# A self-test on a strand-and-helix minibinder for a copper chaperone

The surface in question belongs to the copper chaperone PCu(A)C from Gammaproteobacteria. The binder covers a sheet of target strands that is largely greasy, with alanine, leucine, methionine and aromatic side chains, and has a few positive charges along it. Loops rich in proline and alanine border the sheet, and a flexible-looking stretch near the chain's end adds glycine and methionine.

Target sequence: MLKMFRLVMVLFAASYTALAGAADMGAMVMHPWVREAPPTAAALGAFMVLQNHGAKPLVLVGAESAAAGEVQLHRTVMADGMAKMIRQNSIEIPAGGQVEFKPGDYHLMLMKPKQVLKAGDKVGITLKFKDGSSLPATFEVRAGMAMPMNHGNMHSGH

Starting binder sequence: MVLFEEGDVKISLVVDSDGETYLEVIFKKEGGPFFVLIKNEEEIKRKIKETLSYIKEYRKFLNR

Predicted structure:
């Protein structure tokens, strides 16, 4: 009894200590990037890991960018052996969890790009959440060969 | 449905939930698709050729 009570008090104190970092708690965008594409591309895929360090679920409901006419939330799924892109009205990020946006899964779709994006360019994308909050992020434009070379891009998965 | 696959490049026909059709262009080693809008079936072959030409020219530029 007494030892469990002390453990609870220690966990509570650790929570207070973590409050110095809690100003940064909430949605965080990790590894944001956009694929370079020819000027005739109707849309570009954008990818990230969207983390939720908060105590409540976070619901992504949209995005916008000055570099595109519209930004849509999509998920590619395999249905009956066929790839289909399903527009998402929302994507929930669990409290303390994350959602990975990656080719063949969740992605942002930058519709009607307003300019040709070249590898090395930066694209601002602002994420919009159900609670009315926003999160601006800077996405790096990558070429197909823009994968980091010093990370041994010979890993078997390439 | 895969329409072209040679080497690192795969081009597939994809339909979104709004009924829009695209060529999904994937580089297997490099990842990440980009999308070319298809307005009608007749332009599929032309758009594939244009896309492959762009990829060829882009790769020549990288080798400079």
């Amino acid at each position: 009894m007494l030892k469990m009570f002390r453990l609870v008090m220690v966990l509570f104190a650790a929570s207070y200590t973590a409050l110095a970092g809690a100003a940064d708690m909430g949605a965080m965008v990790m590894h944001p990037w956009v694929r370079e594409a020819p000027p005739t591309a109707a849309a570009l895929g954008a990818f990230m890991v969207l983390q939720n360090h908060g105590a409540k679920p976070l619901v992504l409901v949209g995005a916008e960018s000055a570099a595109a006419g519209e930004v849509q939330l999509h998920r590619t799924v395999m249905a009956d052996g066929m790839a289909k892109m399903i527009r998402q009205n929302s994507i929930e990020i669990p409290a303390g969890g994350q959602v990975e946006f990656k080719p063949g899964d969740y992605h942002l779709m930058l519709m009607k790009p307003k300019q040709v994006l070249k590898a090395g360019d930066k694209v601002g994308i602002t994420l919009k959440f159900k609670d009315g909050s926003s999160l601006p992020a800077t996405f790096e434009v990558r070429a197909g060969m823009a994968m980091p070379m010093n990370h041994g891009n010979m890993h078997s998965g390439h | 449905m895969v329409l072209f696959e040679e080497g690192d490049v795969k081009i597939s026909l994809v339909v979104d939930s709004d009924g829009e059709t695209y060529l999904e262009v994937i580089f297997k080693k490099e990842g990440g698709p980009f999308f070319v809008l298809i307005k009608n079936e007749e332009e599929i072959k032309r758009k594939i050729k244009e896309t492959l030409s762009y990829i060829k020219e882009y790769r020549k530029f990288l080798n400079r």

On the target, the strand residues include Trp33, Arg35, Ala42 to Gly45, Ala83 to Arg87, His107 and Met109. The loops contribute Glu36 to Ala41, Pro103 and Ala143 to Met145. The binder is a 64-residue minibinder that meets them with strands and one long helix. The modelling finds no reliable placement for the starting design, so its contacts cannot be listed.

Every structure below, and every gain, loss or tie, is a computed estimate, not a measurement. Whether any of these designs really binds is unknown. Each mutant is compared with the working design, meaning the best one so far.

## V14W

Q: Val14 lies in the binder's second strand, and its contacts in the starting design are unresolved. The substitution swaps a small greasy side chain for a large aromatic one. Briefly: V14W and predicted binding?

A: Impairs it, by prediction. The mutant has no reliable placement either, so the contacts cannot explain the result. The starting design remains the working design.

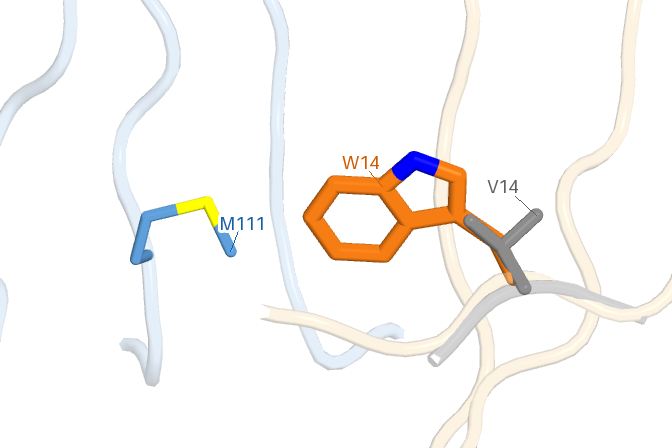
Close-up of V14W near the target's Met111, with the old binder laid onto the new pose; the old side chain is gray, the new one orange and the target's residues blue. Here and below, any dashes link polar atoms that lie close in one sampled model; a bond that most other predictions lack is treated as absent in the text.

## Y54W

Q: Tyr54 sits on the binder's helix, again with no dependable contacts to report. The substitution trades one aromatic ring for a larger one. Rank Y54W against the working design: which is predicted to bind the target more strongly?

A: Neither; they look equivalent in the predictions. Trp54 is modelled against the target's Ala37 and Pro38, a sensible home for an aromatic side chain, yet this brings no predicted gain. The working design is unchanged.

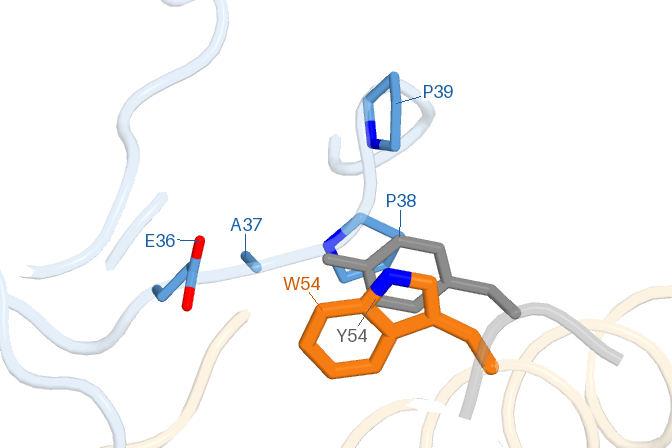
Close-up of Y54W beside the target's Glu36, Ala37, Pro38 and Pro39.

## P33A

Q: Pro33 is in the binder's fourth strand, and its contacts are unresolved. The substitution replaces a rigid ring with a small methyl group. Identify the impact of P33A on the predicted binding strength of this binder.

A: Predicted binding strength increases by a large margin. Ala33 now forms a backbone-to-backbone hydrogen bond with the target's Gly45 and rests against Pro103. A likely reason is that proline lacks a backbone N–H and suits a paired strand poorly, whereas alanine has no such handicap. The P33A mutant becomes the working design.

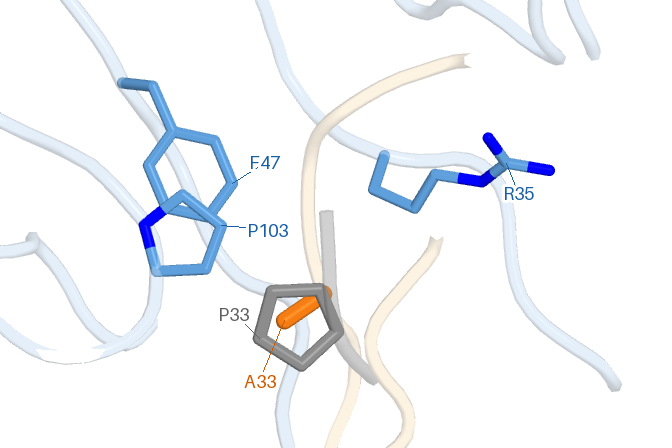
Close-up of P33A with the target's Arg35, Phe47 and Pro103.

## F34W with Y54R

Q: In the working design, Phe34 on the fourth strand and Tyr54 on the helix both pack against the target's Ala37 and Pro38. Two substitutions arrive together: a larger aromatic at 34 and a positively charged side chain at 54. Is the pair likely to make the binder stickier toward the target?

A: No, it is predicted to be far less sticky. Neither new residue has a dependable placement. Charged arginine may suit the greasy Ala37 and Pro38 patch less well than an aromatic ring, but the mutant cannot show which substitution does the harm. The working design stays as it was.

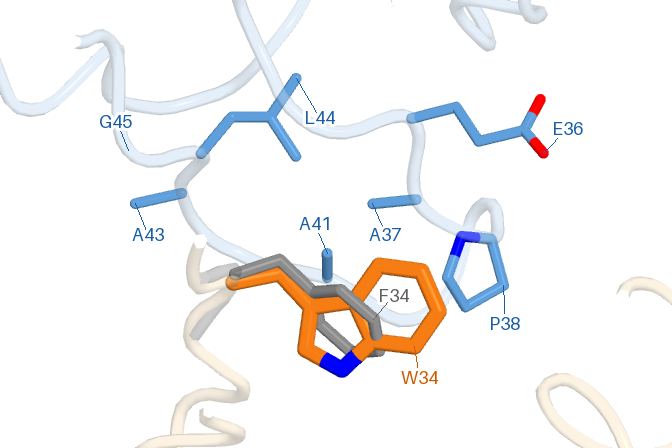
Close-up of F34W with the target's Glu36, Ala37, Pro38, Ala41, Ala43, Leu44 and Gly45.

## F35M

Q: Phe35, in the fourth strand, pairs through its backbone with the target's Ala42 and Ala43. Its ring packs against Ala43, Leu44, Met85, His107 and Met109. The substitution keeps a greasy side chain but removes the ring. Does F35M favour predicted binding or disfavour it?

A: It disfavours it strongly, by prediction. Met35 keeps the backbone pairing and still meets Ala43, Met85 and Met109, but loses Leu44 and His107. Elsewhere, the binder's Glu30 gains a backbone pairing with Met145, while Val15 loses one with Ala83. The likely reason is that a slender, non-aromatic chain fills this site less well. The working design is kept.

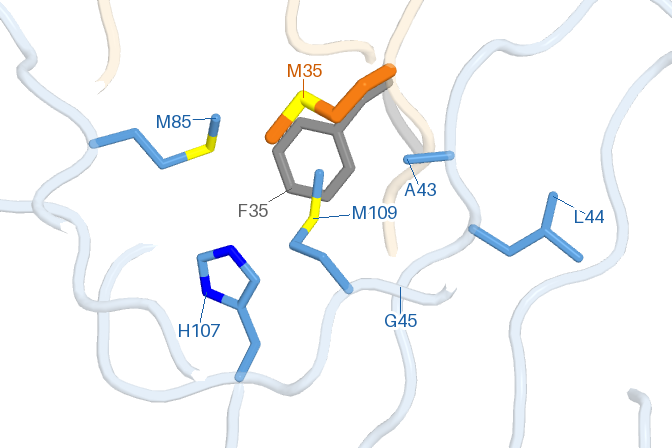
Close-up of F35M with the target's Ala43, Leu44, Gly45, Met85, His107 and Met109.

## S17F

Q: Ser17 is in a loop after the second strand. Its backbone pairs with the target's Met85, and its side chain hydrogen-bonds to the backbone of Arg87. The substitution puts a greasy ring there. Would the binder be predicted to bind better or worse after S17F?

A: Worse, apparently. Phe17 retains the backbone pairing with Met85, but the side-chain bond to Arg87 is gone, as is Val15's backbone pairing with Ala83. Phenylalanine has no polar group with which to replace the serine's hydrogen bond, which probably contributes. The working design does not change.

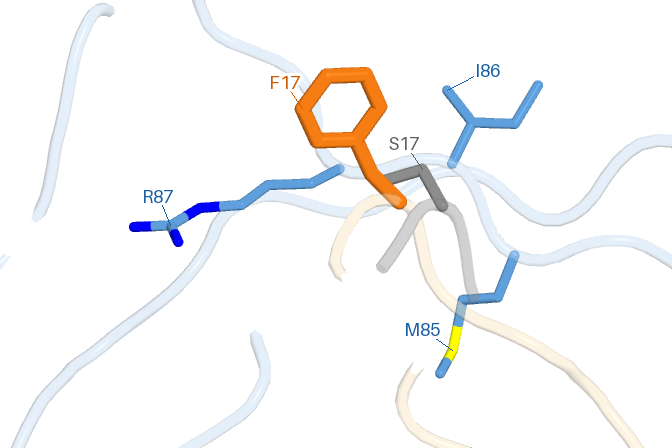
Close-up of S17F with the target's Met85, Ile86 and Arg87.

## S17D

Q: The same loop residue, with the same contacts to Met85 and Arg87, now receives a small, negatively charged side chain. Briefly: S17D and predicted binding?

A: No real effect is predicted. Asp17 keeps both the backbone pairing with Met85 and the side-chain bond to the backbone of Arg87, and adds contact with Ile86. Aspartate, like serine, can hydrogen-bond, which may be why the swap is tolerated. The working design still carries Ser17.

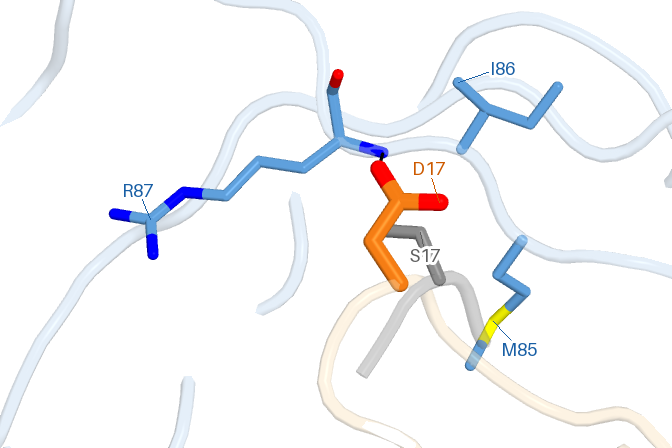
Close-up of S17D with the target's Met85, Ile86 and Arg87.

## F35W

Q: Phe35 returns, with its backbone pairing to Ala42 and Ala43 and its ring against Ala43, Leu44, Met85, His107 and Met109. This substitution installs a larger aromatic. Rank F35W against the working design: which is predicted to bind the target more strongly?

A: The variant appears stronger, by a plain margin in the predictions. Trp35 keeps every one of those contacts and adds Gly45. The wider aromatic surface probably covers this greasy patch more fully. The working design now carries both P33A and F35W.

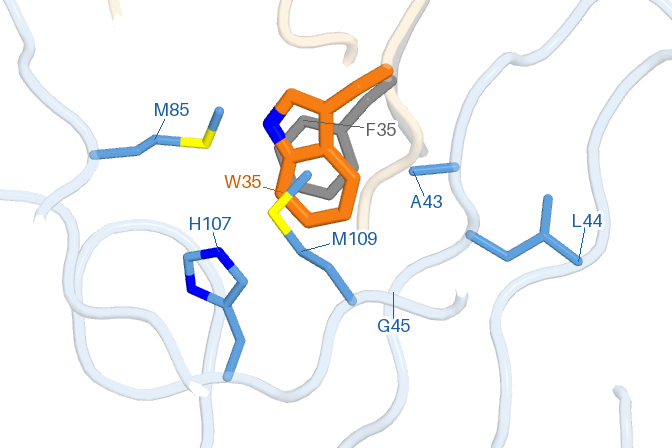
Close-up of F35W with the target's Ala43, Leu44, Gly45, Met85, His107 and Met109.

## S17D, with Trp35 in place

Q: In the new working design, Ser17 pairs through its backbone with Met85, and its side chain hydrogen-bonds to the backbones of both Met85 and Arg87. Identify the impact of S17D on predicted binding strength in this setting.

A: Predicted binding strength is essentially unaffected. Asp17 keeps the backbone pairing and the side-chain bond to Arg87's backbone, loses the side-chain bond to Met85, and touches Ile86. As before, a small side chain able to hydrogen-bond seems to be enough. The working design stands.

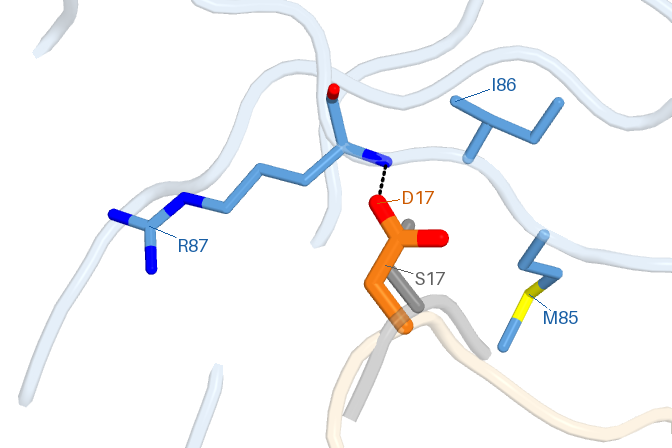
Close-up of S17D in the later design, with the target's Met85, Ile86 and Arg87.

## Y22V with E30L

Q: Tyr22, in the third strand, packs on the target's Met85. Glu30, in a loop, forms a salt bridge with Arg35 and lies against Gly144. Both become smaller or greasier: valine at 22, leucine at 30. Is the pair likely to make the binder stickier toward the target?

A: No, it is predicted to be much less sticky. Val22 makes only marginal contact with Met85. Leu30 still touches Gly144 and hydrogen-bonds to Arg35 through its backbone, but the salt bridge is lost. New contacts from the binder's Val14 to Lys84, and from Phe27 and Tyr58 to Met145, do not rescue the prediction. Valine's smaller size is one plausible cause, though the pair does not separate the two substitutions. The working design is retained.

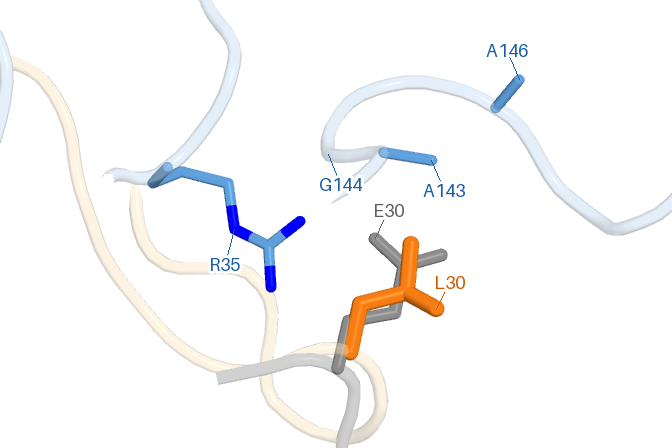
Close-up of E30L with the target's Arg35, Ala143, Gly144 and Ala146.

## L13Y with V14Y

Q: In the second strand, Leu13 only grazes the target's Ala83, while Val14 packs on Ala83 and Met85. Both become tyrosine. Does the pair favour predicted binding or disfavour it?

A: It disfavours it, by prediction. Tyr13 has no lasting target contact, and Tyr14 keeps the contacts valine had. Nearby, Val15 loses its backbone pairing with Met85, and Ser17 loses its side-chain bond to the backbone of Arg87. The added bulk may disturb this strand, but which tyrosine matters is unresolved. The working design remains.

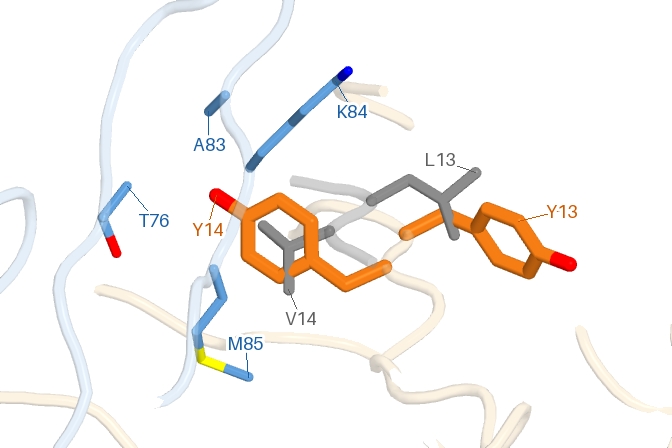
Close-up of L13Y and V14Y with the target's Thr76, Ala83, Lys84 and Met85.

## L62M

Q: Leu62 is near the end of the helix and has no lasting contact with the target. The substitution exchanges one greasy side chain for another. Would the binder be predicted to bind better or worse after L62M?

A: Neither; it should be similar. Met62 makes no lasting contact either, so a small change in a greasy side chain here plausibly matters little. The working design keeps Leu62.

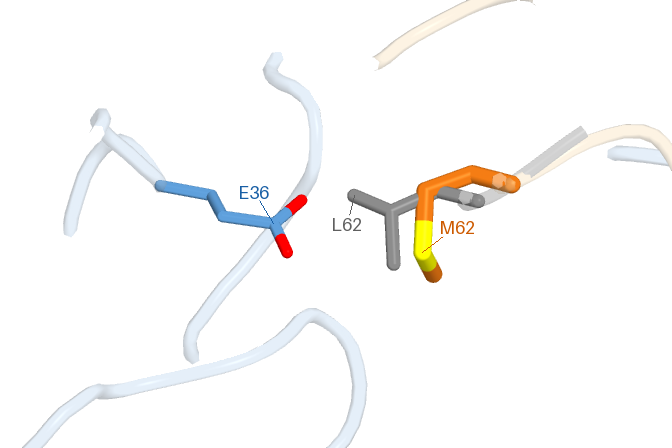
Close-up of L62M with the target's Glu36.

## G31Y with L62F

Q: Gly31, at the fourth strand, hydrogen-bonds through its backbone to the target's Arg35. Leu62, on the helix, still lacks steady target contact. The substitutions place an aromatic ring at each position. Briefly: G31Y with L62F and predicted binding?

A: The pair impairs it badly, by prediction. Tyr31 loses the bond to Arg35 and gains only slight contact with Trp33 and Pro103; Phe62 touches nothing steadily. Bulk where glycine had no side chain is a reasonable suspect, but the two substitutions were not tested apart. The working design is unchanged.

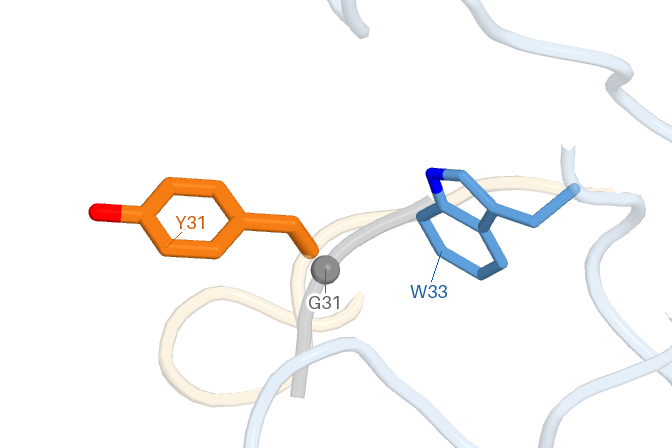
Close-up of G31Y with the target's Trp33.

## F27S with W35S

Q: Phe27, in the third strand, packs on the target's Arg35. Trp35 pairs through its backbone with Ala42 and Ala43 and packs on Ala43, Leu44, Gly45, Met85, His107 and Met109. Both become serine. Rank the pair against the working design: which is predicted to bind the target more strongly?

A: The working design, by a wide margin in the predictions. Neither serine has a reliable placement. Small, polar serine cannot offer the broad greasy surface of an aromatic ring, which probably explains much of the loss, though the share of each position is unknown. The working design holds.

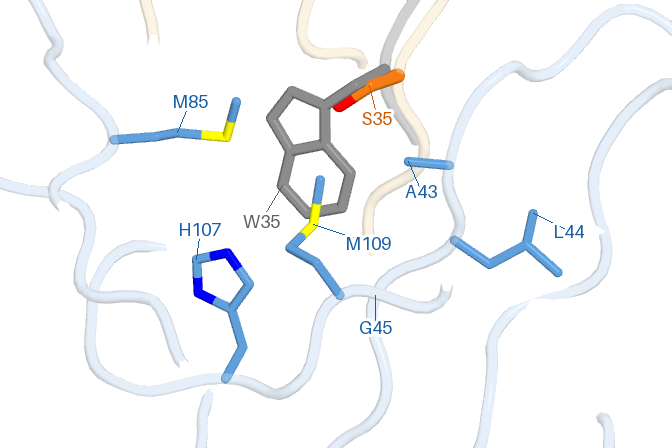
Close-up of W35S with the target's Ala43, Leu44, Gly45, Met85, His107 and Met109.

## N63I

Q: Asn63 is close to the binder's end, on the helix, without steady target contact. The substitution turns a polar side chain greasy. Identify the impact of N63I on predicted binding strength.

A: Predicted binding strength is about the same. Ile63 also stays clear of the target, which fits the lack of effect. The working design retains Asn63.

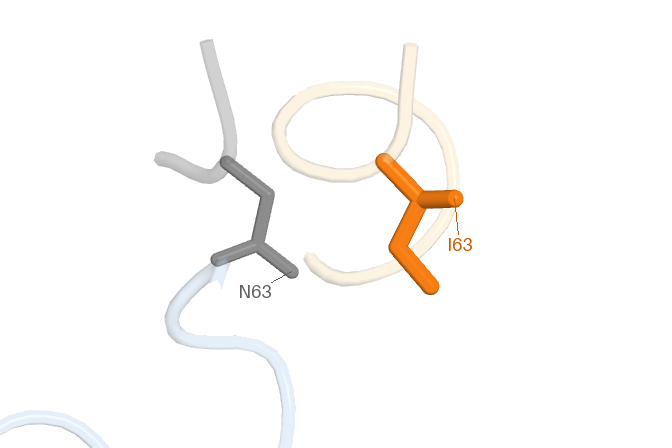
Close-up of N63I, with the old binder laid onto the new pose and no target residue close enough to be drawn.

## E30L

Q: Glu30 forms its salt bridge with the target's Arg35 and packs on Gly144. Leucine now replaces it without any accompanying substitution. Is E30L likely to make the binder stickier toward the target?

A: No, predicted stickiness is likely unchanged. Leu30 gives up the salt bridge but hydrogen-bonds to Arg35 through its backbone and still packs on Gly144, while the binder's Tyr58 gains contact with Met145. These contacts may offset the lost charge pairing. The result also shifts suspicion for the earlier paired loss toward Y22V, without excluding a combined effect. The working design keeps Glu30.

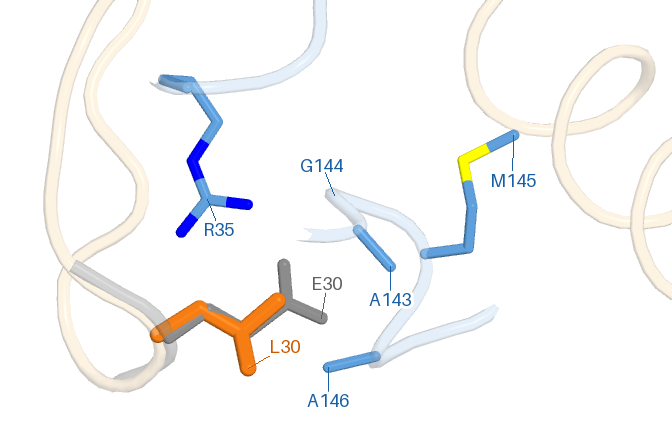
Close-up of E30L, with the old binder laid onto the new pose, and the target's Arg35, Ala143, Gly144, Met145 and Ala146.

## L13R

Q: Leu13, in the second strand, just grazes the target's Ala83. The substitution gives it a long, positively charged side chain. Does L13R favour predicted binding or disfavour it?

A: Neither, it seems, in the predictions. Arg13 makes the same slight contact. Elsewhere, Glu30 gains a backbone pairing with Met145 but no longer packs on Gly144. A side chain with so little contact plausibly has little influence. The working design is not replaced.

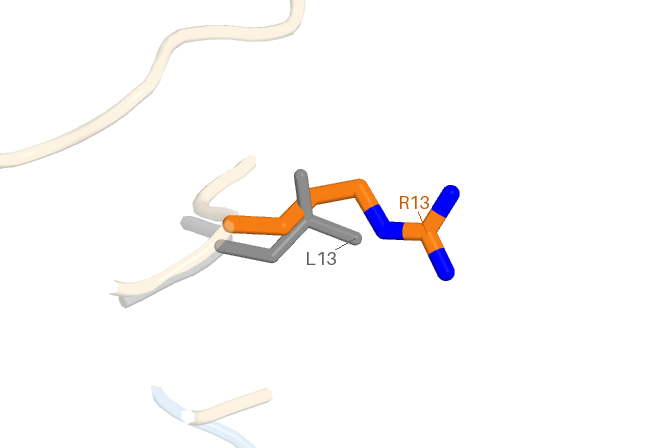
Close-up of L13R, with no target residue close enough to be drawn.

## Y54W with F61K

Q: On the helix, Tyr54 packs on the target's Pro38, while Phe61 has no steady target contact. The substitutions bring a larger aromatic at 54 and a positive charge at 61. Would the binder be predicted to bind better or worse after both?

A: Better, by a plain margin in the predictions. Trp54 touches Glu36, Ala37 and Pro38; Lys61 still has no steady contact. Tryptophan's larger ring may account for the wider contact, but F61K was never tested alone, so the gain belongs to the pair. This mutant becomes the working design.

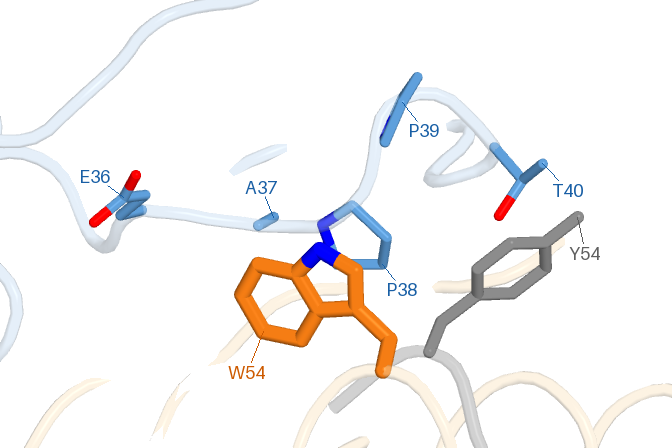
Close-up of Y54W with the target's Glu36, Ala37, Pro38, Pro39 and Thr40.

## The finished design

The last mutant is the overall best, carrying P33A, F35W, Y54W and F61K. It is predicted to bind far better than the starting design, and its modelled interface is now confident.

Final binder sequence: MVLFEEGDVKISLVVDSDGETYLEVIFKKEGGAFWVLIKNEEEIKRKIKETLSWIKEYRKKLNR

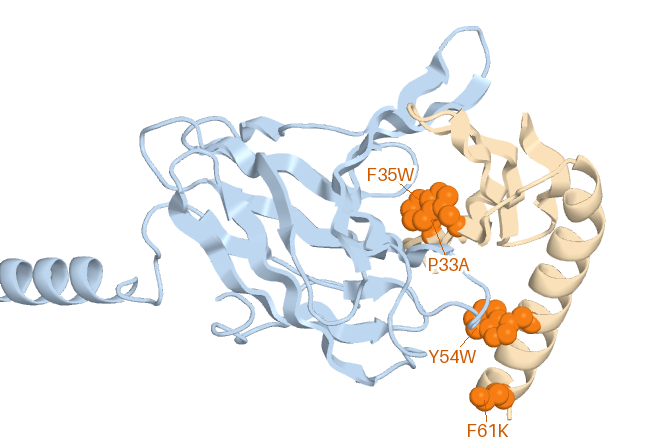
The whole final complex, with the target pale blue, the binder pale orange and the side chains that differ from the start shown as orange spheres.

## What this target wants from a binder

The predictions favor a broad aromatic side chain at binder position 35, set against the target's Ala43, Leu44, Gly45, Met85, His107 and Met109. Tryptophan outranks phenylalanine there, and methionine falls far behind. Serine also fails, though only alongside F27S. Position 33 favors alanine over proline, in keeping with backbone pairing to Gly45.

The target's Ala37 and Pro38 favor aromatic neighbours. Phe34 serves there, and position 54 accepts tyrosine or tryptophan. Tryptophan's advantage appears only together with F61K, and the losses with F34W and Y54R remain entangled.

Position 17 favors a small side chain that can hydrogen-bond to the backbone of Arg87: serine and aspartate rank alike, and phenylalanine ranks lower. Tyr22 looks worth keeping against Met85, though valine was tried only alongside E30L. At position 30, the salt bridge to Arg35 seems dispensable, since leucine alone ranks about equal.

Bulk deserves caution at 14, where tryptophan ranks worse and tyrosine does so in a pair, and at 31, where the evidence is also from a pair. Positions 13, 62 and 63 tolerate at least the single changes L13R, L62M and N63I, so the predictions favor spending effort on the central strand and the aromatic face of the helix first.